# Reading an antibody interface through its mutations

The starting design is an antibody Fv, made of heavy (HC) and light (LC) variable domains. It sits against a putative Se/S carrier protein-like domain-containing protein from the Terrabacteria group.

Target sequence: MRAKRPTLVITFPTTTAALSWERQCMERKVPGRLIPVPVTITADCGLAWAMPLAERGRLSEMDGPYSALFEMEL

Starting design: VH: QVQLQESGPGLVKPSETLSLTCAVSGHPITRGSSWGWIRQPPGRGLEWIGSIYYNGYTYTNPSLKSRATISVDTSKNQFSLKLNSVTAADTAVYYCARGDLAKGAFDYWGQGTLVTVSS VL: DIQLTQSPSFLSASVGDRVTIICRASQGIFSYLAWYQQKPGKAPKLLIYAASSLQSGVPSRFSGSGSGTEFTLTISSLQPEDFATYYCQQGSTPEPTFGQGTKVEIK

The predicted pose of the binder on its target:
């Protein structure tokens, strides 16, 4: 059984926005990855960015667009 | 230190366009921050108008979306608000502010400029 | 859209009092709540972000707590310069909204 971790989940209005967000993170070495949107979240796009909640400060390096910020154990 | 200063006409006639510019000093307009406009009618609360990112993406209060345009000029280190078709209800102190996505908040504000809409 | 309701709307207090202001959100916003102080004729000043993080340069007598839908701003010992109007603001989406404000006046 894997321990769940505090996770920041970011949703997007479009797949293009999600891919743009991933590209920004890769360029700036912001930790995280794209995941399928968790079933408990309603979103316009089926992709979300998951990153450690402890790395929330890295959001100061990011541009939009995005739709919403969620906190959950994953 | 980041400093923001609003400028523009203090009096605007009904049905005309309100135009404001925010000059940013002490920090370049770069990625990772949002640049917002917030207004406050005299004696009343705060209303967010909209925000713009360095890359040109904008978010606008749905109640103002048809009338408000926000733009950025990185070469002048400025961002601007145009609000079309104003009425007396648009009379307010207008603030520009820097938003930080990690904080989810506006951490630096201009001093505010009163704009009165009157014939 | 996320509505924020502050209570009380008005508060009369003396220097040295412990002051508590509550902000309630119409839906869950996790920890994405900020508190501002505004004095007459001045711009709002950020006090607390992320529900409980103190903004640089803000005195430690200010603290914030809460998550989800209910949040609290506390001033542990009210000072003369703390008489002002206080606003909460949610930042869980790129379209922030503000509470209606709480005016703290001298008794």
């Amino acid at each position: 059984m894997r321990a769940k971790r505090p996770t920041l989940v970011i949703t997007f209005p479009t797949t293009t926005a999600a891919l743009s967000w991933e590209r920004q993170c890769m360029e700036r070495k912001v930790p995280g990855r794209l995941i399928p949107v968790p079933v408990t979240i309603t979103a316009d796009c089926g992709l979300a960015w998951a990153m450690p909640l402890a790395e929330r400060g890295r959001l100061s390096e990011m541009d939009g667009p995005y739709s919403a910020l969620f906190e959950m154990e994953l | 230190q980041v400093q923001l200063q609003e400028s523009g006409p203090g009096l605007v006639k009904p049905s005309e366009t309100l135009s404001l510019t925010c000059a940013v000093s002490g920090h370049p307009i770069t990625r990772g921050s949002s640049w917002g406009w917030i207004r406050q009618p005299p004696g009343r609360g705060l209303e967010w108008i909209g925000s713009i990112y360095y890359n040109g993406y904008t978010y606008t209060n749905p109640s103002l979306k048809s009338r408000a345009t926000i733009s950025v000029d990185t070469s002048k280190n400025q961002f601007s608000l145009k609000l079309n078709s104003v009425t007396a209800a648009d009379t307010a102190v207008y603030y520009c502010a820097r938003g930080d996505l990690a904080k989810g908040a506006f951490d630096y504000w201009g001093q505010g400029t009163l704009v009165t809409v009157s014939s | 859209d996320i509505q924020l309701t502050q209570s009380p709307s008005f508060l009369s207090a003396s220097v040295g009092d412990r002051v508590t202001i509550i902000c309630r959100a119409s839906q869950g916003i996790f920890s994405y709540l900020a508190w501002y102080q505004q004095k007459p004729g001045k711009a709002p000043k950020l006090l607390i972000y992320a529900a409980s993080s103190l903004q640089s340069g803000v005195p430690s007598r200010f603290s914030g707590s809460g998550s989800g839908t209910e949040f609290t701003l506390t001033i542990s010992s009210l000072q003369p310069e703390d008489f002002a109007t206080y606003y909460c603001q949610q930042g869980s989406t790129p379209e922030p909204t503000f509470g209606q404000g709480t005016k703290v006046e001298i008794k």

Numbering runs sequentially along each chain rather than by an antibody scheme. Binder residues are labelled HC or LC, and unlabelled residues belong to the target. All structures and binding effects here are computed predictions, and none has been measured.

HC CDR2 lies along the target's S60–Y66 loop, while HC CDR3 reaches the helical residues W21, R56, G57 and L59. The LC mainly covers the S67–E71 strand. Each step mutates the running best and is compared with it.

## Step 1

Q: What does HC R31H + Y54K + A102H do?

A: It is predicted to be harmless, with about the same binding, so the starting design stays. HC H31 removes a positive charge near R28, but HC K54 puts one back while forming a salt bridge with D63. HC H102 keeps the backbone hydrogen bond to R56 and loses contact with L59 and S60. These changes may cancel out.

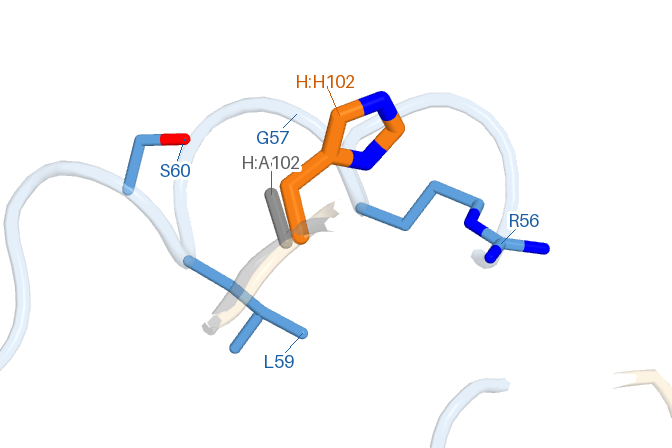
HC A102H beside target R56, G57, L59 and S60, with the old side chain gray, the new one orange and target residues blue. In every panel, a dashed line is a polar contact in that particular model; the discussion ignores those that don't recur across predictions.

## Step 2

Q: How does HC Y59W + LC F30R fare?

A: It brings a large predicted loss and is dropped. HC Y59 normally rests against P65 and hydrogen-bonds to the Y66 backbone, and LC F30 covers F70 and E71. Tryptophan lacks the hydroxyl and arginine lacks the ring, so either could be responsible. The mutant cannot be placed reliably, leaving its contacts unknown.

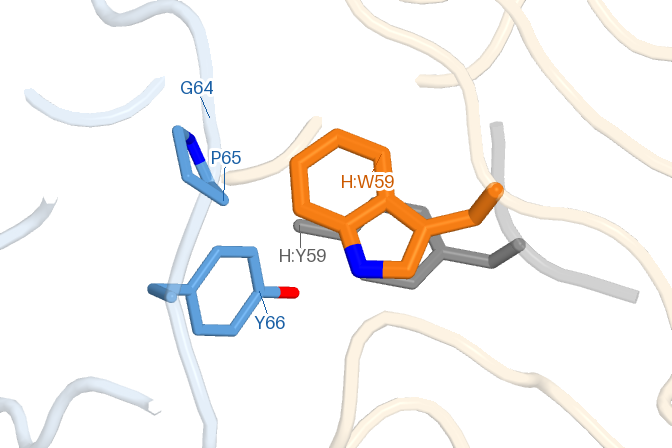
HC Y59W with target G64, P65 and Y66.

## Step 3

Q: What happens with HC Y54N + L101F + LC S92M?

A: The set is predicted to diminish binding and is not kept. HC F101 retains leucine's contacts with W21, L59 and Y66 and adds M62. HC N54 stays peripheral, and LC M92 preserves the backbone bond with L69. HC G32 loses its bond to D63 and HC A102 leaves L59, but the contacts offer no clear explanation.

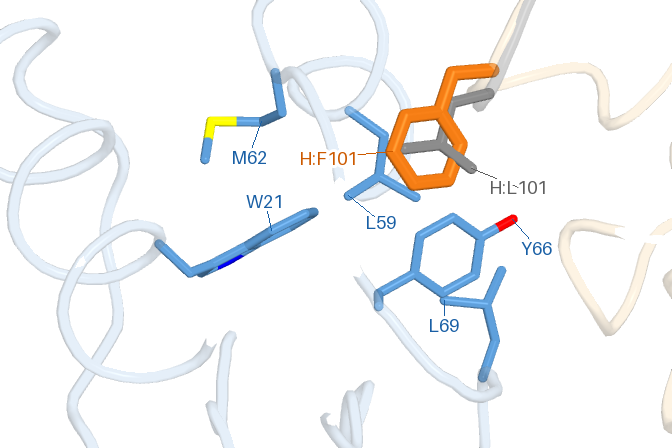
HC L101F among target W21, L59, M62, Y66 and L69.

## Step 4

Q: What comes of HC Y57L + D100V + LC F30N?

A: It is far inferior by the score and is discarded, with no dependable model of the complex. The mutations remove the rings facing P65 and F70, along with the HC D100 side chain that hydrogen-bonds to S60. Their individual costs cannot be separated.

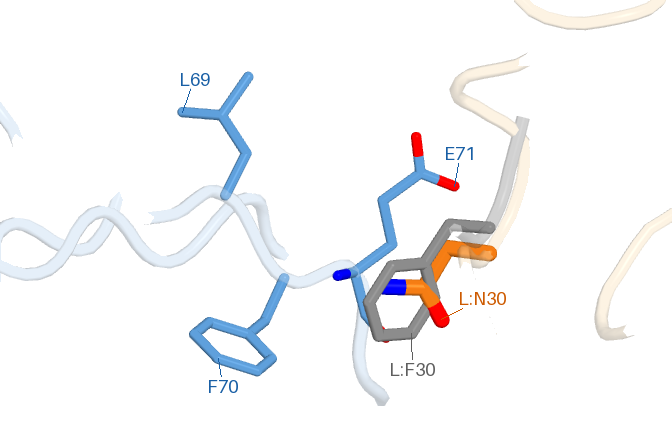
LC F30N near target L69, F70 and E71.

## Step 5

Q: How does HC N55D + Y57H + K103R compare?

A: This is a predicted loss, so the starting design remains. HC D55 gives up asparagine's hydrogen bond to the G64 backbone. It makes a backbone bond with D63 but also brings two negative charges together, a plausible penalty. HC H57 touches G64 and P65, HC Y59 slips off P65, and HC R103 only grazes R56, as lysine does.

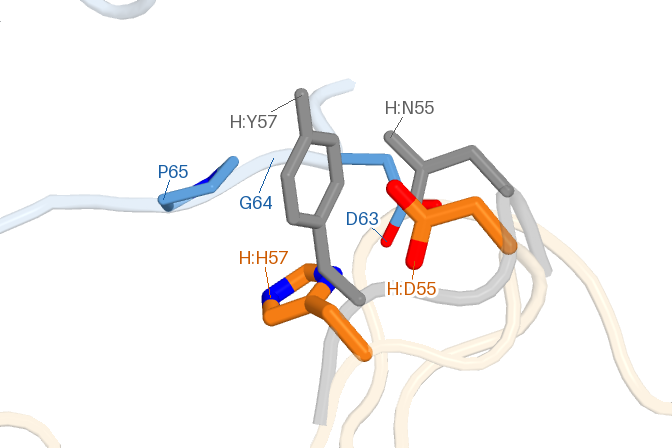
HC N55D + Y57H along target D63, G64 and P65.

## Step 6

Q: What is the effect of HC Y53F + LC Y32F?

A: The pair is predicted to boost binding and becomes the running best. Each mutation removes a hydroxyl and keeps a ring. HC F53 adds G64 to its contact with D63. LC F32 gives up a hydrogen bond to E71 but reaches L8 while still touching R56, L69 and E71. Better nonpolar packing may outweigh the lost bond, though neither mutation is tested alone.

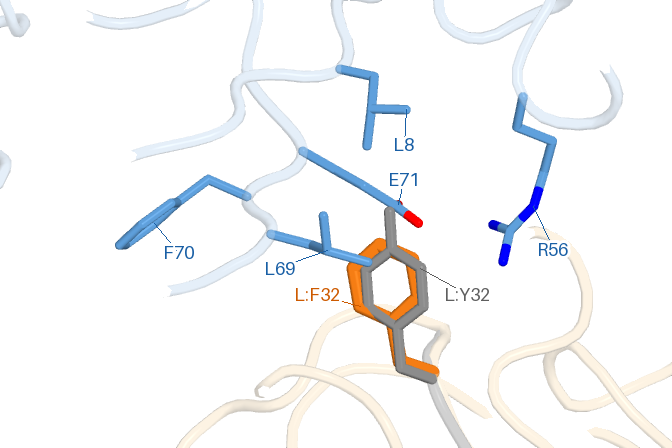
LC Y32F among target L8, R56, L69, F70 and E71.

## Step 7

Q: Where does HC R31N + Y57I + LC F32Y leave the design?

A: It is inferior by the score and is set aside. LC Y32 recovers the E71 hydrogen bond and loses L8, reversing the trade in step 6. HC N31 leaves R28 and only brushes S60, while HC I57 contacts G64 and P65. The result fits a preference for LC F32 without proving it.

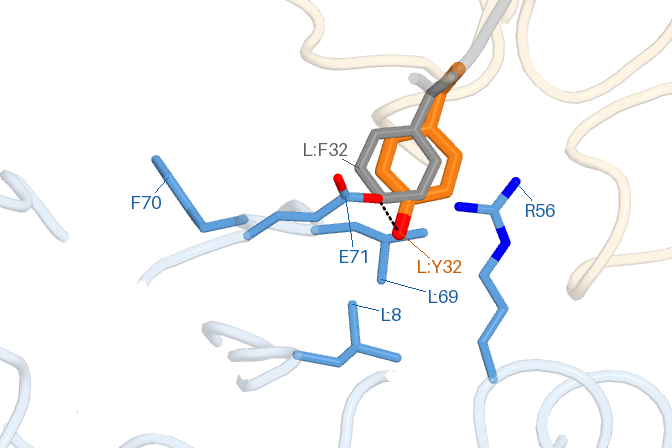
LC F32Y beside target L8, R56, L69, F70 and E71.

## Step 8

Q: What does HC Y54S + LC G91D + S92H bring?

A: A predicted gain, and all three mutations join the running best. Small HC S54 hydrogen-bonds to D63, which tyrosine hardly reaches. LC D91 forms a salt bridge with R56, where glycine offers no side chain. LC H92 keeps the backbone pairing with L69, adds a side-chain bond to that backbone and leans on F70.

Elsewhere, HC R31 trades its position near R28 for a salt bridge with E61, and HC L101 gains a backbone bond to R56. Better polar matching probably contributes, despite lost bonds from HC G32 to D63 and LC S31 to R56.

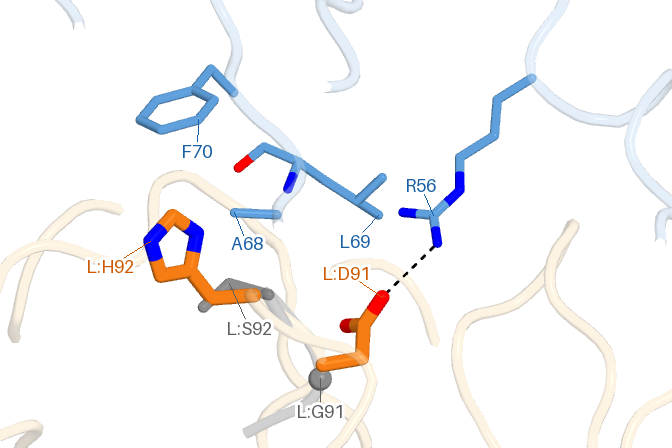
LC S92H + G91D with target R56, A68, L69 and F70.

## Step 9

Q: How does HC F53L + G104Y turn out?

A: It is predicted to be very harmful and is rejected. HC F53 by now spans D63, G64 and Y66, whereas leucine reaches only G64. HC Y104 gains contact with R56 and L69, but the backbone bonds from HC S54 to D63 and HC L101 to R56 disappear. The lost ring, the added bulk or both may unsettle the fit.

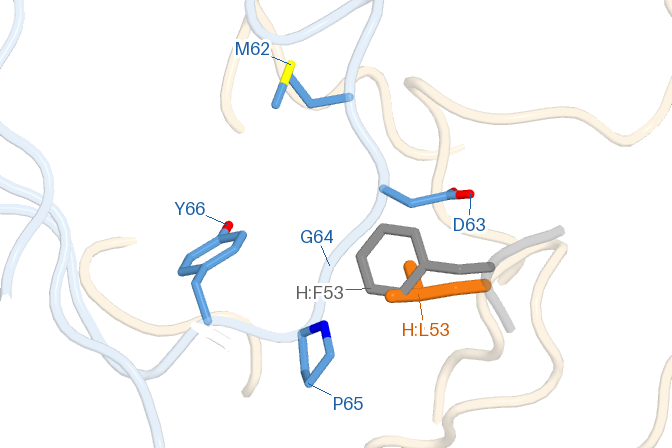
HC F53L against target M62, D63, G64, P65 and Y66.

## Step 10

Q: What follows from HC G32P + L101A?

A: The pair is predicted to diminish binding, so the step 8 design stays. HC P32 settles against E61 and M62, but HC R31 loses its E61 salt bridge. HC A101 touches only L59, giving up W21, Y66 and the backbone bond to R56. Alanine is probably too short to reach those aromatic residues.

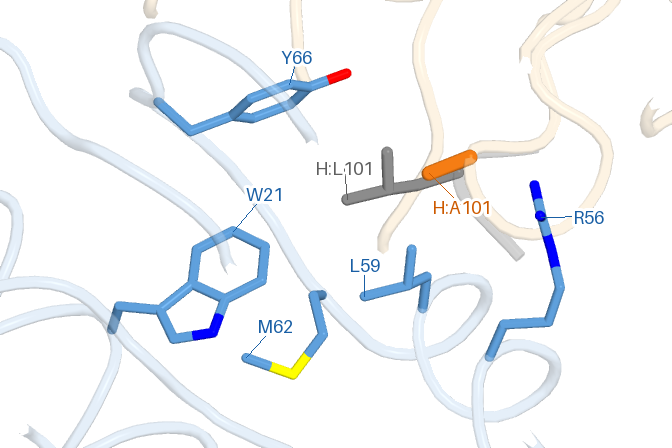
HC L101A with target W21, R56, L59, M62 and Y66.

## Step 11

Q: What is the outcome of HC Y59T + A102I?

A: A large predicted loss rules it out, and the binding mode becomes uncertain. Threonine is likely too short to reproduce tyrosine's contacts with P65 and Y66. Branched isoleucine might also fit poorly where alanine meets G57 and S60, although step 1 suggests that size alone is no barrier there.

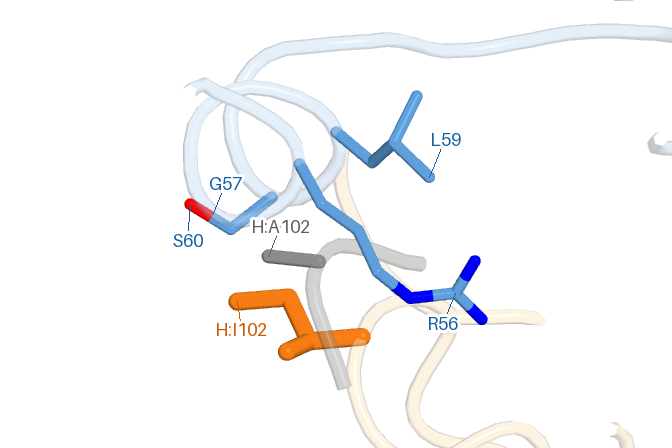
HC A102I near target R56, G57, L59 and S60.

## Step 12

Q: How does HC R31G + LC F32Y perform?

A: It is predicted to diminish binding sharply and is not adopted. Glycine removes the salt bridge with E61. LC Y32 again bonds to E71, this time losing both L8 and F70, and the LC D91 salt bridge to R56 breaks too. Both tyrosine reversions come with an HC R31 mutation, so the blame cannot be divided.

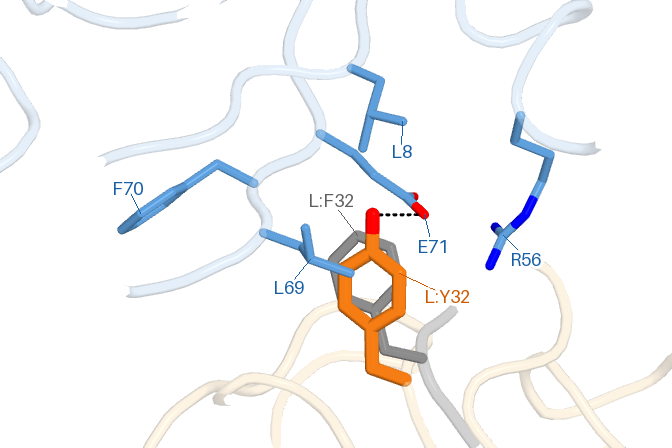
LC F32Y surrounded by target L8, R56, L69, F70 and E71.

## Step 13

Q: What results from HC D100S + LC F30L + F32V?

A: The set is far inferior by the score and is left behind, without a trustworthy bound structure. HC D100 makes little contact in the running best, while the two LC rings together cover L8, R56 and L69–E71. Smaller aliphatic side chains may leave that surface underfilled, though HC D100 could also support its own loop.

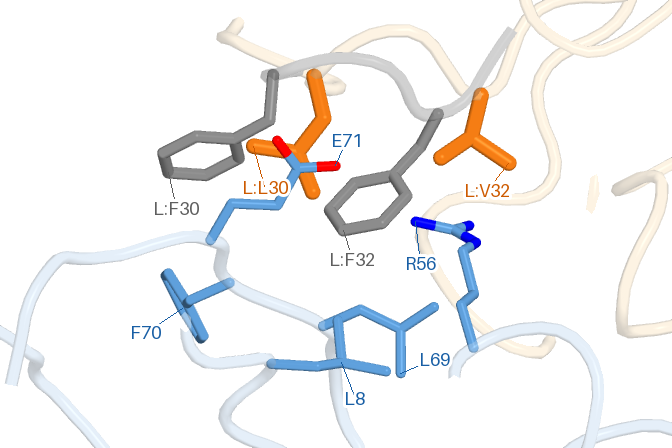
LC F30L + F32V facing target L8, R56, L69, F70 and E71.

## Step 14

Q: What does LC D91G + P94A do?

A: It is predicted to be neutral, so the running best is unchanged. The salt bridge to R56 goes, as does the HC L101 backbone bond to it. LC A94 keeps contact with Y66 and, having the amide hydrogen that proline lacks, can pair with the S67 backbone. Either that bond compensates or the salt bridge contributes little.

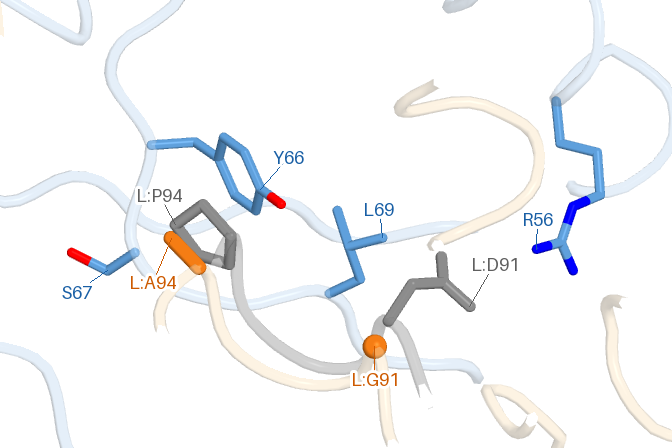
LC P94A + D91G with target R56, Y66, S67 and L69.

## Step 15

Q: How does HC Y59G + L101Y fare?

A: It is predicted to be severely harmful and is dropped. Glycine removes the side chain that engages P65 and Y66, and tyrosine brings bulk and a hydroxyl to leucine's site by W21. Both are plausible causes, but the modelled complex is too uncertain to show new contacts.

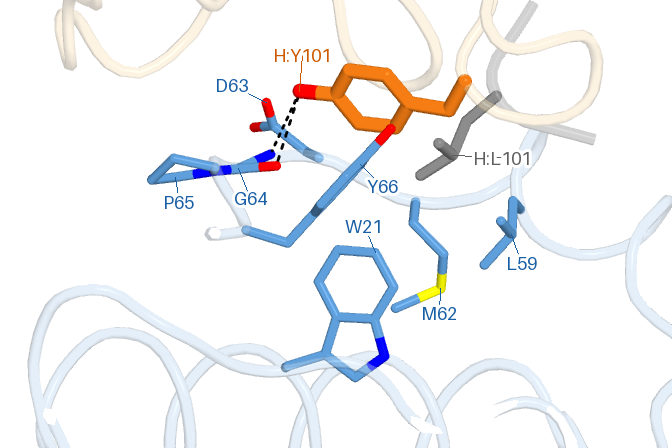
HC L101Y near target W21, L59 and M62 through Y66.

## What this target wants

The overall best is the step 8 design, carrying HC Y53F + Y54S and LC Y32F + G91D + S92H. It is far superior to the start by the score, and its interface is predicted with confidence.

Final design: VH: QVQLQESGPGLVKPSETLSLTCAVSGHPITRGSSWGWIRQPPGRGLEWIGSIFSNGYTYTNPSLKSRATISVDTSKNQFSLKLNSVTAADTAVYYCARGDLAKGAFDYWGQGTLVTVSS VL: DIQLTQSPSFLSASVGDRVTIICRASQGIFSFLAWYQQKPGKAPKLLIYAASSLQSGVPSRFSGSGSGTEFTLTISSLQPEDFATYYCQQDHTPEPTFGQGTKVEIK

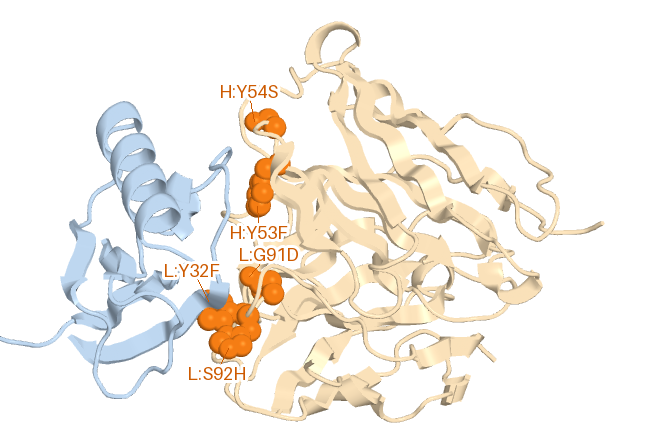
The whole final complex, with the target pale blue, the binder pale orange and side chains that differ from the start as orange spheres.

Because mutations come in groups, preferences at single positions are inferences. Along the target's loop, the predictions favor rings at HC F53, Y57 and Y59 over D63–Y66, neutral hydrogen-bonding side chains at HC S54 and N55, and positive HC R31 opposite E61. A medium-sized hydrophobe, HC L101, suits W21 and Y66.

Along the strand, they favor phenylalanines at LC F30 and F32, with LC H92 bonding to the L69 backbone and touching F70. LC D91 complements R56 but appears dispensable when paired with LC P94A.

The predictions argue against a negative charge beside D63, tyrosine in place of LC F32, and shrinking or enlarging HC L101. Above all, they favor keeping HC Y59 and LC F30: every variant that replaces either shows a large predicted loss and no reliable binding mode.